# Designing a minibinder against a methyltransferase

How does a small protein hold a surface that is both polar and greasy? That was the problem posed by this S-adenosyl methyltransferase from Micromonosporaceae. The site offered a strand with backbone groups available for hydrogen bonding, flanked by aromatic and aliphatic side chains. A 63-residue binder had to accommodate both.

Target sequence: MLDILGNVADSDQPGPAQIVDRFSSAIPSGSYLVLNDSVVTPETVDAVQTARRGGADYHLRTPEQLAGFLDGLETVEPGVVPTPLWRPEPGSRPAALNVYCGVARRP

Starting binder: PPRRVALIVRYSDGTEVVVLGRSLAEARRILIRLFPDVRDDGEVVAVKDLDGNDLPIPDRRFN

Predicted structure:
Amino acid sequence: MLDILGNVADSDQPGPAQIVDRFSSAIPSGSYLVLNDSVVTPETVDAVQTARRGGADYHLRTPEQLAGFLDGLETVEPGVVPTPLWRPEPGSRPAALNVYCGVARRP
Amino acid sequence: PPRRVALIVRYSDGTEVVVLGRSLAEARRILIRLFPDVRDDGEVVAVKDLDGNDLPIPDRRFN
């Protein structure tokens, strides 16, 4: 399953960082931005290669690259982590997945 | 369903959240953990494509 910013190449205009900046600037100070996307793993690489044979293209990124899209904002703890591990419900045992999310606050 | 949209959710205290993701249910789980005192009073006030153009807004609340 592919997410939103992976449909945007780093060389596009606007690129993924500019898209995040554009949307975060359009909301009031103290407001938030949520992103999530698949990260590069052997499993997601295989999925993208299969989709590419069907004519689709997708730009997988590392967790560090996704965190970099939030550099102009205040990243909310715990940062960019697998989506089920972002502040999990107490007592749960969530599994790490290949989809990560981050939340950032517009100062 | 469209895959390339940003949702703007506004809460009663004036806070807004831009959601750049594929699932509103997943985003809602995150928002509940981020705002433990603000439950489900958020409303979608805008839907935009990634170029920032407005798209039609659903007429029901964000649940």

Every structure and binding outcome here was computed, and none was measured.

At the start, the binder's second strand paired with target Tyr32, Val34 and Asn36. Its sheet covered target Phe23, while its first helix reached target Trp86. Each mutant was made from the current lead and compared with it, and all substitutions were in the binder.

## Val17Ile/Arg22Ser/Glu26Ile

It was Val17Ile/Arg22Ser/Glu26Ile that came first, and predicted binding held about level. On the pairing strand, Ile17 still met target Tyr32. Loop residue 22 traded its salt bridge with target Asp3 for hydrogen bonds and lost target Met1, while helical Ile26 settled against target Asn36 and Thr83. Gains and losses may have cancelled, and the starting design stayed.

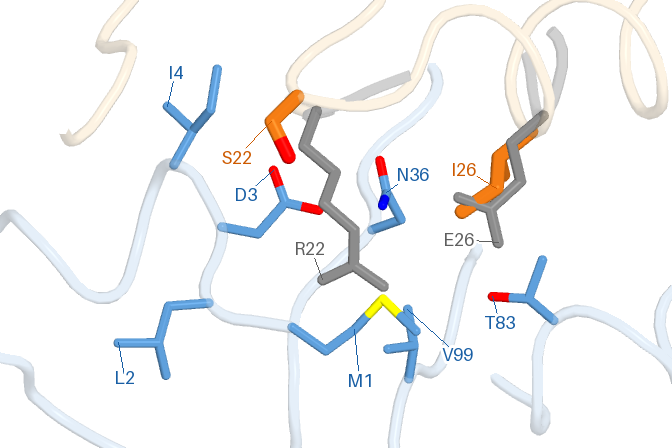
Arg22Ser and Glu26Ile near target Asp3, Asn36 and Thr83, with old side chains gray, new ones orange and target residues blue. In every panel, a dashed line is a polar contact in that particular model; only those that persist from model to model count as bonds in the text.

## Val5Gly/Leu20Glu/Leu34Arg

Following Val5Gly/Leu20Glu/Leu34Arg, the modelled complex was far less stable, and the binder could not be placed reliably. Strand residue Leu20 had touched target Phe23, Leu33 and Leu35, and helical Leu34 had touched target Tyr32, Trp86 and Val103. Charges probably suited neither greasy patch, and glycine may have loosened the first strand.

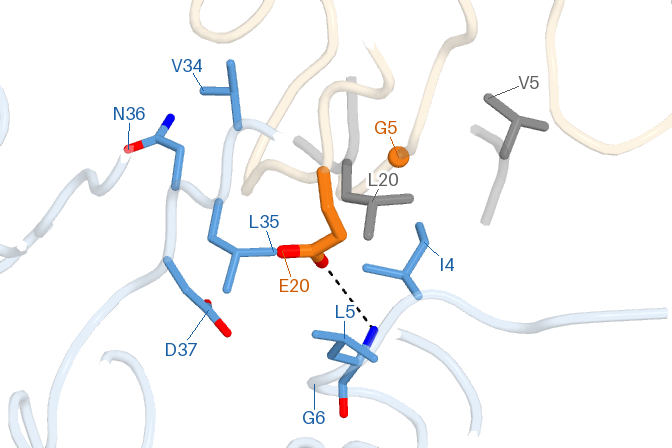
Leu20Glu and Val5Gly near target Ile4, Val34 and Leu35.

## Glu16Ile/Gly21Ala/Arg22Ser

Checked in silico, Glu16Ile/Gly21Ala/Arg22Ser looked like an upgrade. Strand residue 16 kept its backbone bonds but now offered an uncharged side chain to target Ile27 and Pro28, plausibly a better match. Ala21 remained peripheral, and Ser22 gave up the salt bridge. The binder shifted, bringing its Val19 against target Val34. No substitution could take sole credit, and all three entered the current lead.

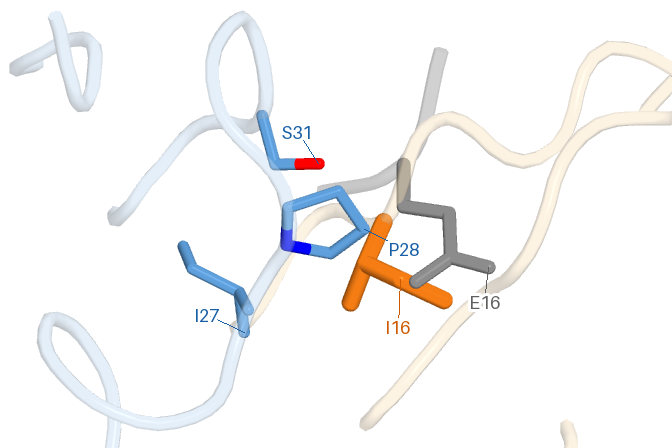
Glu16Ile beside target Ile27, Pro28 and Ser31.

## Leu20Arg/Arg33Gly

Predicted affinity for Leu20Arg/Arg33Gly fell sharply. Arg20 lost leucine's hydrophobic contacts and the backbone bond to target Asn36. On the helix, Gly33 lost arginine's bonds to the backbone of target Thr83, Pro84 and Trp86. The binder moved and its Arg29 engaged that region, apparently without making up the loss.

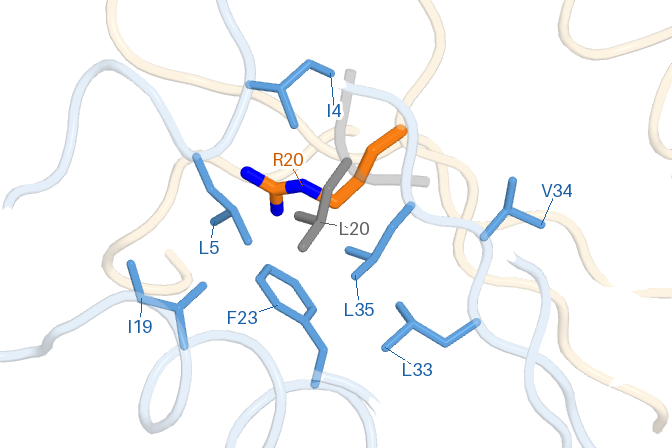
Leu20Arg among target Phe23, Leu33 and Leu35.

## Leu20Phe/Arg33Trp

In silico, the affinity of Leu20Phe/Arg33Trp declined steeply relative to the current lead. Phe20 reached further, to target Ile4, Ile19 and Val20, but its backbone no longer paired with the target strand. Trp33 rested against target Thr83 and Pro84 without arginine's hydrogen bonds. Extra greasy contact seemed a poor exchange for those bonds.

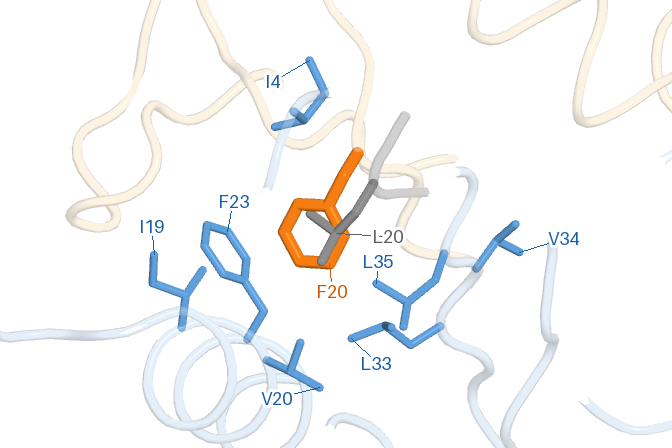
Leu20Phe among target Ile4, Ile19, Val20 and Phe23.

## Ile8Phe/Val17Ile/Ile30Leu

The Ile8Phe/Val17Ile/Ile30Leu mutant was expected to bind more tightly than the current lead. On the first strand, Phe8 extended contact from target Phe23 to Ala26 and Ile27. Helical Leu30 added target Val34, and Ile17 stayed on target Tyr32. Broader hydrophobic coverage may have outweighed the losses, including binder Leu20's bond to target Asn36. All three were carried forward.

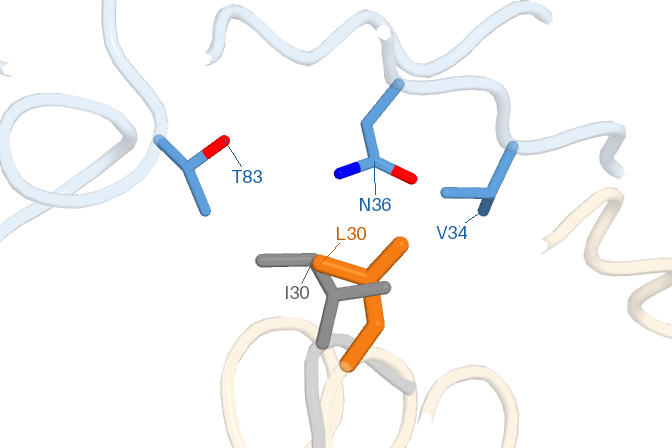
Ile30Leu near target Val34, Asn36 and Thr83.

## Val18Ala/Ala21Ile

With Val18Ala/Ala21Ile, predicted binding held roughly steady. On the pairing strand, Ala18 kept its backbone bonds but lost valine's contacts with target Phe23, Ile27 and Leu33. The larger Ile21 reached target Asn36, perhaps compensating. Neither substitution was kept.

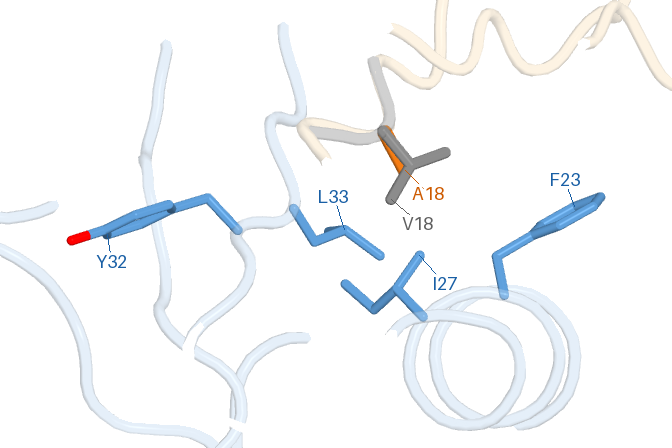
Val18Ala facing target Phe23, Ile27 and Leu33.

## Ser23Thr/Glu26Ile

Following Ser23Thr/Glu26Ile, the modelled complex was more stable, and this mutant became the current lead. Direct contacts explained little: loop residue 23 had no lasting partner before or after, and residue 26 went from resting against target Met1 to grazing Met1 and Asp3. The benefit may have been indirect, since binder Leu20 gained target Ile4 and binder Ser22 gained a backbone hydrogen bond with target Asp3.

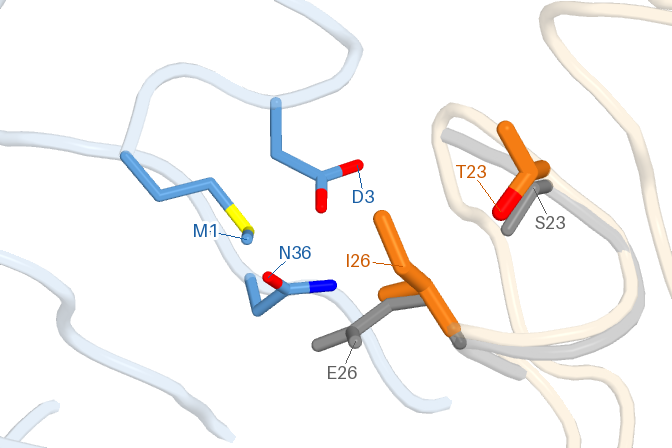
Glu26Ile and Ser23Thr with target Met1, Asp3 and Asn36.

## Thr15Ile/Phe35Tyr

Checked in silico, Thr15Ile/Phe35Tyr looked like a major downgrade. Strand residue 15 still met target Tyr32, but loop residue 35 left target Val103 and only brushed that tyrosine. The added hydroxyl may have fitted poorly beside valine, although Ile15 could also have contributed.

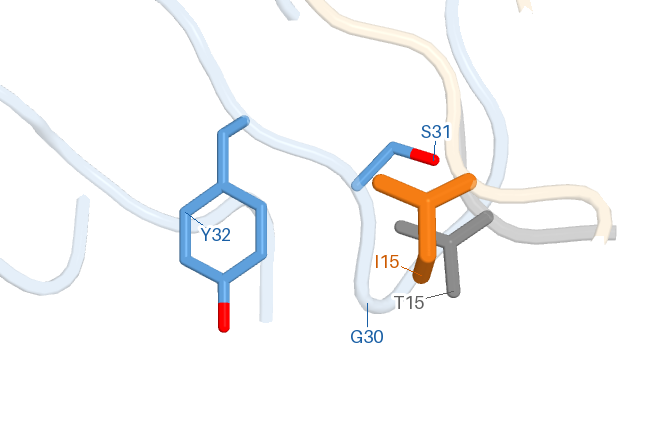
Thr15Ile beside target Gly30, Ser31 and Tyr32.

## Ile16Lys/Leu20Gly/Leu50Asn

Predicted affinity for Ile16Lys/Leu20Gly/Leu50Asn plunged, and no dependable binding arrangement emerged. Ile16 had covered target Ile27 and Pro28, while Leu20 and loop residue Leu50 had shared target Ile4 and Phe23. A charge, a missing side chain and an amide probably removed too much nonpolar surface together.

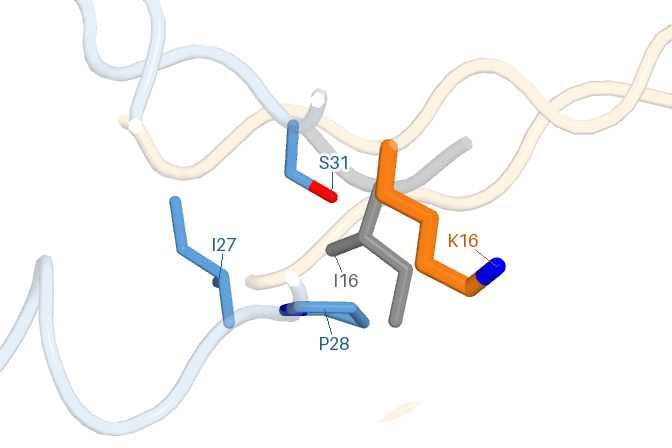
Ile16Lys with target Ile27, Pro28 and Ser31.

## Leu34Asn/Leu50Ala

In silico, the affinity of Leu34Asn/Leu50Ala dropped far below the current lead's. Asn34 put a polar amide against target Trp86 and Val103, where leucine had met target Trp86 and Cys101. Ala50 kept its backbone bond to target Arg22 but fell short of target Ile19 and Phe23. Either change could have weakened hydrophobic burial.

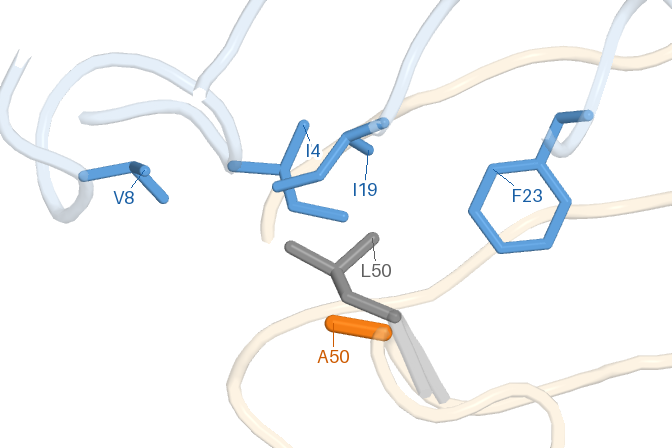
Leu50Ala near target Ile4, Ile19 and Phe23.

## Ile16Leu/Asp51Glu

The Ile16Leu/Asp51Glu mutant was expected to bind about as well as the current lead, which stayed. Leu16 reproduced isoleucine's contacts, and loop residue 51 still only skimmed target Arg22. Both substitutions conserved their chemistry, which likely explained the tie.

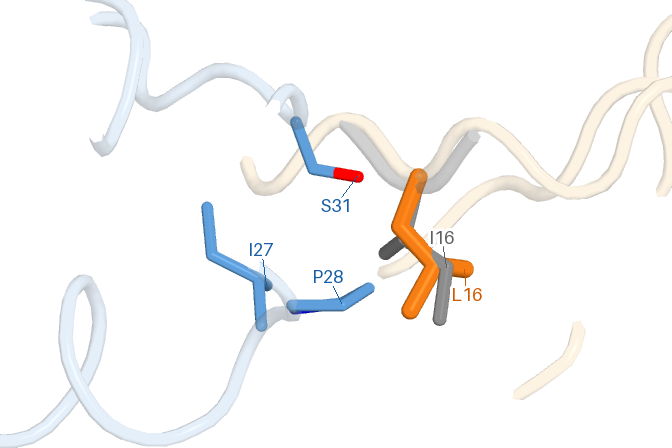
Ile16Leu beside target Ile27, Pro28 and Ser31.

## Pro1Ser/Phe8His/Leu34Ile

For Pro1Ser/Phe8His/Leu34Ile, predicted binding was little changed, and nothing was adopted. The binder's first residue remained unengaged. His8 kept a ring against target Phe23 but lost target Ala26 and Ile27. Ile34 retained target Trp86 and exchanged target Cys101 for Val34 and Val103, possibly offsetting that loss.

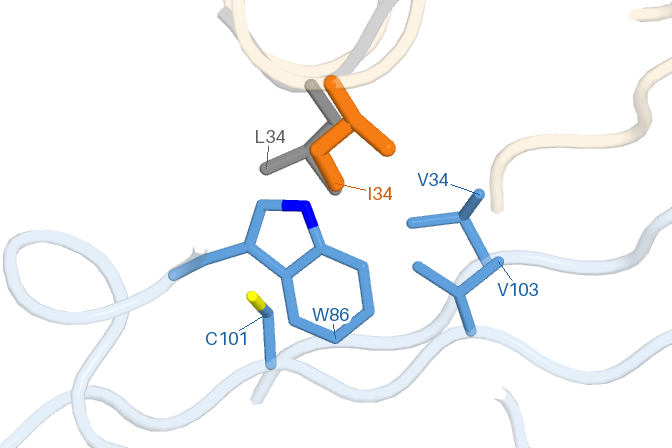
Leu34Ile among target Val34, Trp86, Cys101 and Val103.

## Arg4Met/Phe8Met/Arg33Leu

Following Arg4Met/Phe8Met/Arg33Leu, the modelled complex was less stable. Loop residue 4 lost target Asn7 and most of its contact with target Ile4, and Met8 lost target Phe23. Leu33, lacking side-chain donors, could not bond to the backbone of target Pro84 and Trp86. Any of these losses might have mattered.

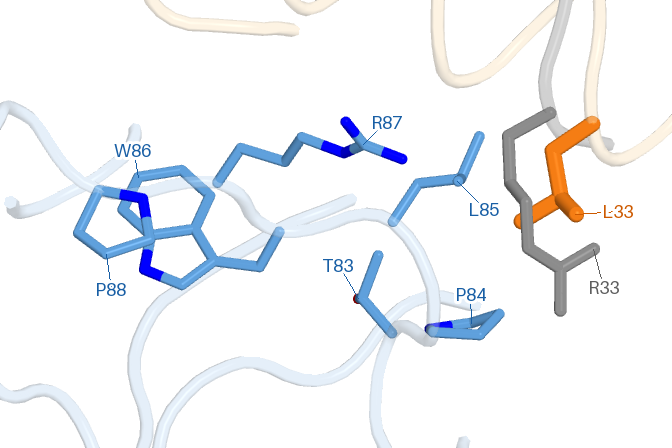
Arg33Leu near target Pro84, Trp86 and Arg87.

## Phe8Tyr/Asp51Asn/Gly52Pro

Checked in silico, Phe8Tyr/Asp51Asn/Gly52Pro looked like a much weaker binder. Tyr8 kept target Phe23 and Ile27 but lost Ala26. Binder residues 51 and 52 drifted from target Arg22, and neighboring Leu50 lost its backbone bond to it. Rigid proline in place of flexible glycine may have reshaped this loop, though it was never tested alone.

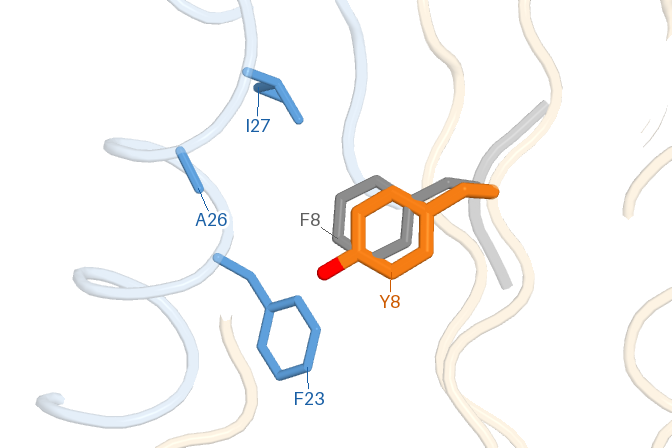
Phe8Tyr facing target Phe23, Ala26 and Ile27.

## Phe8Ile/Ile26Tyr

Predicted affinity for Phe8Ile/Ile26Tyr went down. Ile8 held none of the ring's contacts, and binder Val18 lost target Ile27 and Leu33. Tyr26 leaned more fully on target Asp3, apparently too little to repay the thinner hydrophobic coverage.

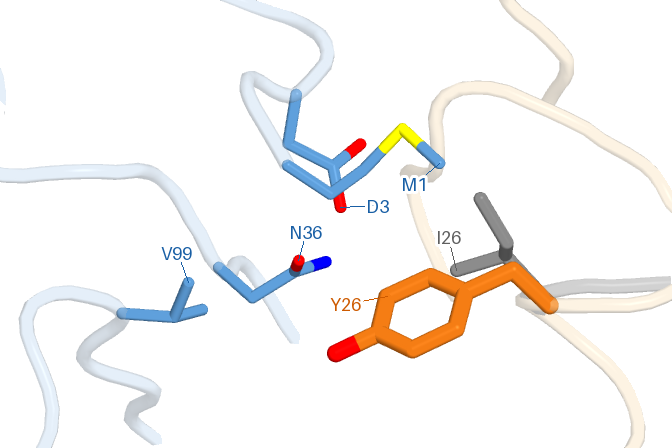
Ile26Tyr near target Met1, Asp3 and Asn36.

## Thr23Ser/Leu34Ile/Arg39Lys

In silico, the affinity of Thr23Ser/Leu34Ile/Arg39Lys declined greatly. The contacts did not explain so large a fall. Binder residues 23 and 39, the latter on the second helix, had no persistent target partner before or after. Ile34 met target Val34, Trp86 and Val103, just as in the earlier tie.

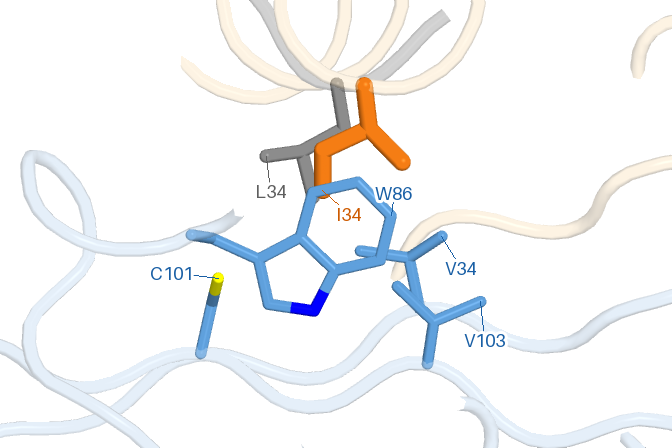
Leu34Ile with target Val34, Trp86, Cys101 and Val103.

## Arg4Leu/Arg33Asn

The Arg4Leu/Arg33Asn mutant was expected to bind less tightly than the current lead. Leu4 kept target Ile4 and swapped target Asn7 for Ile19. Asn33, although a hydrogen-bond donor, lost the bonds to target Pro84 and Trp86, probably because it lacked arginine's reach.

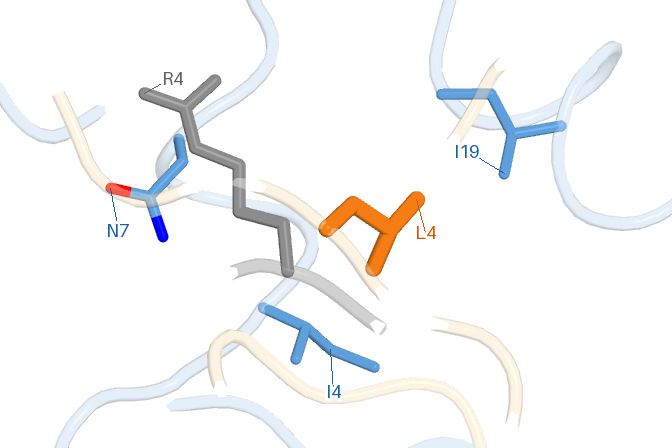
Arg4Leu near target Ile4, Asn7 and Ile19.

## Ile16Ala/Leu20Phe/Leu50Thr

With Ile16Ala/Leu20Phe/Leu50Thr, predicted binding worsened. This time Phe20 paired with the target strand while contacting target Val20, Phe23, Leu33 and Leu35. However, Ala16 lost target Ile27 and Pro28, and Thr50 retained only a light touch on target Ile19. Those smaller side chains may have cost more than the ring supplied.

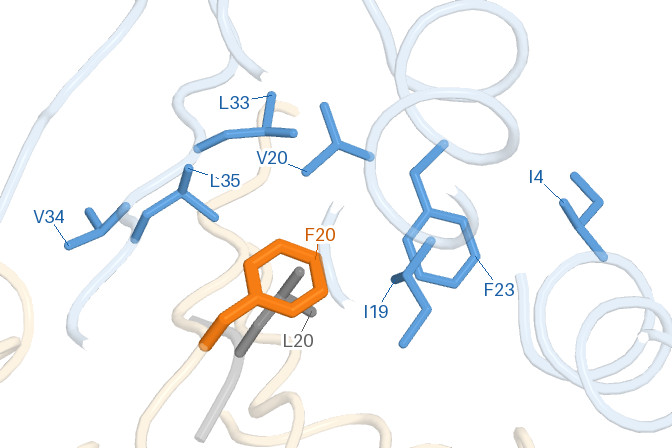
Leu20Phe among target Val20, Phe23, Leu33 and Leu35.

## What this target wanted from a binder

The best design carried Ile8Phe/Glu16Ile/Val17Ile/Gly21Ala/Arg22Ser/Ser23Thr/Glu26Ile/Ile30Leu. It was predicted to bind far better than the starting design, with a confidently modelled interface.

Final binder: PPRRVALFVRYSDGTIIVVLASTLAIARRLLIRLFPDVRDDGEVVAVKDLDGNDLPIPDRRFN

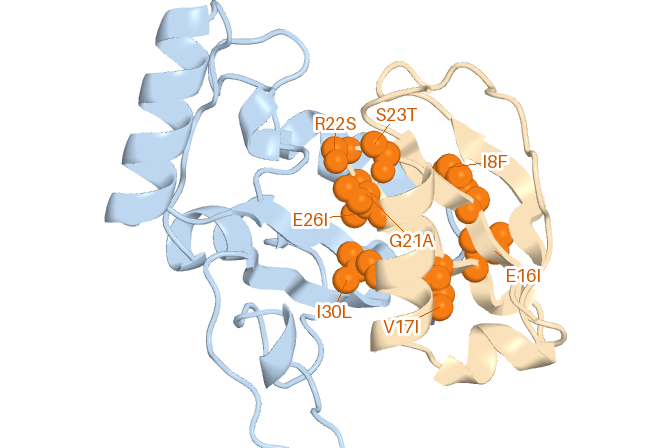
The final complex, with the target pale blue, the binder pale orange and side chains that differ from the start as orange spheres.

The predictions favored a binder strand, through residues 16, 18 and 20, paired with target Tyr32 and Val34 and surrounded by hydrophobic side chains. They favored isoleucine or leucine at binder position 16 against target Ile27 and Pro28, and leucines at 20 and 50 around target Ile4 and Phe23. Binder Phe8 extended that coverage, although a mutant with histidine there tied.

On the binder's helix, the favored design placed Leu30 against target Val34, Leu34 against target Trp86, and a long donor, Arg33, within reach of the backbone of target Pro84 and Trp86. Binder Thr23 and Ile26 helped as a pair despite little direct contact.

The predictions disfavored mutants with charged or polar residues at binder positions 20, 34 or 50, alanine or lysine at 16, alanine at 50, tyrosine at 35 or proline at 52. Every mutant that replaced Leu20 or Arg33 also fared worse. Because substitutions always came in groups, each single-position preference remained an inference.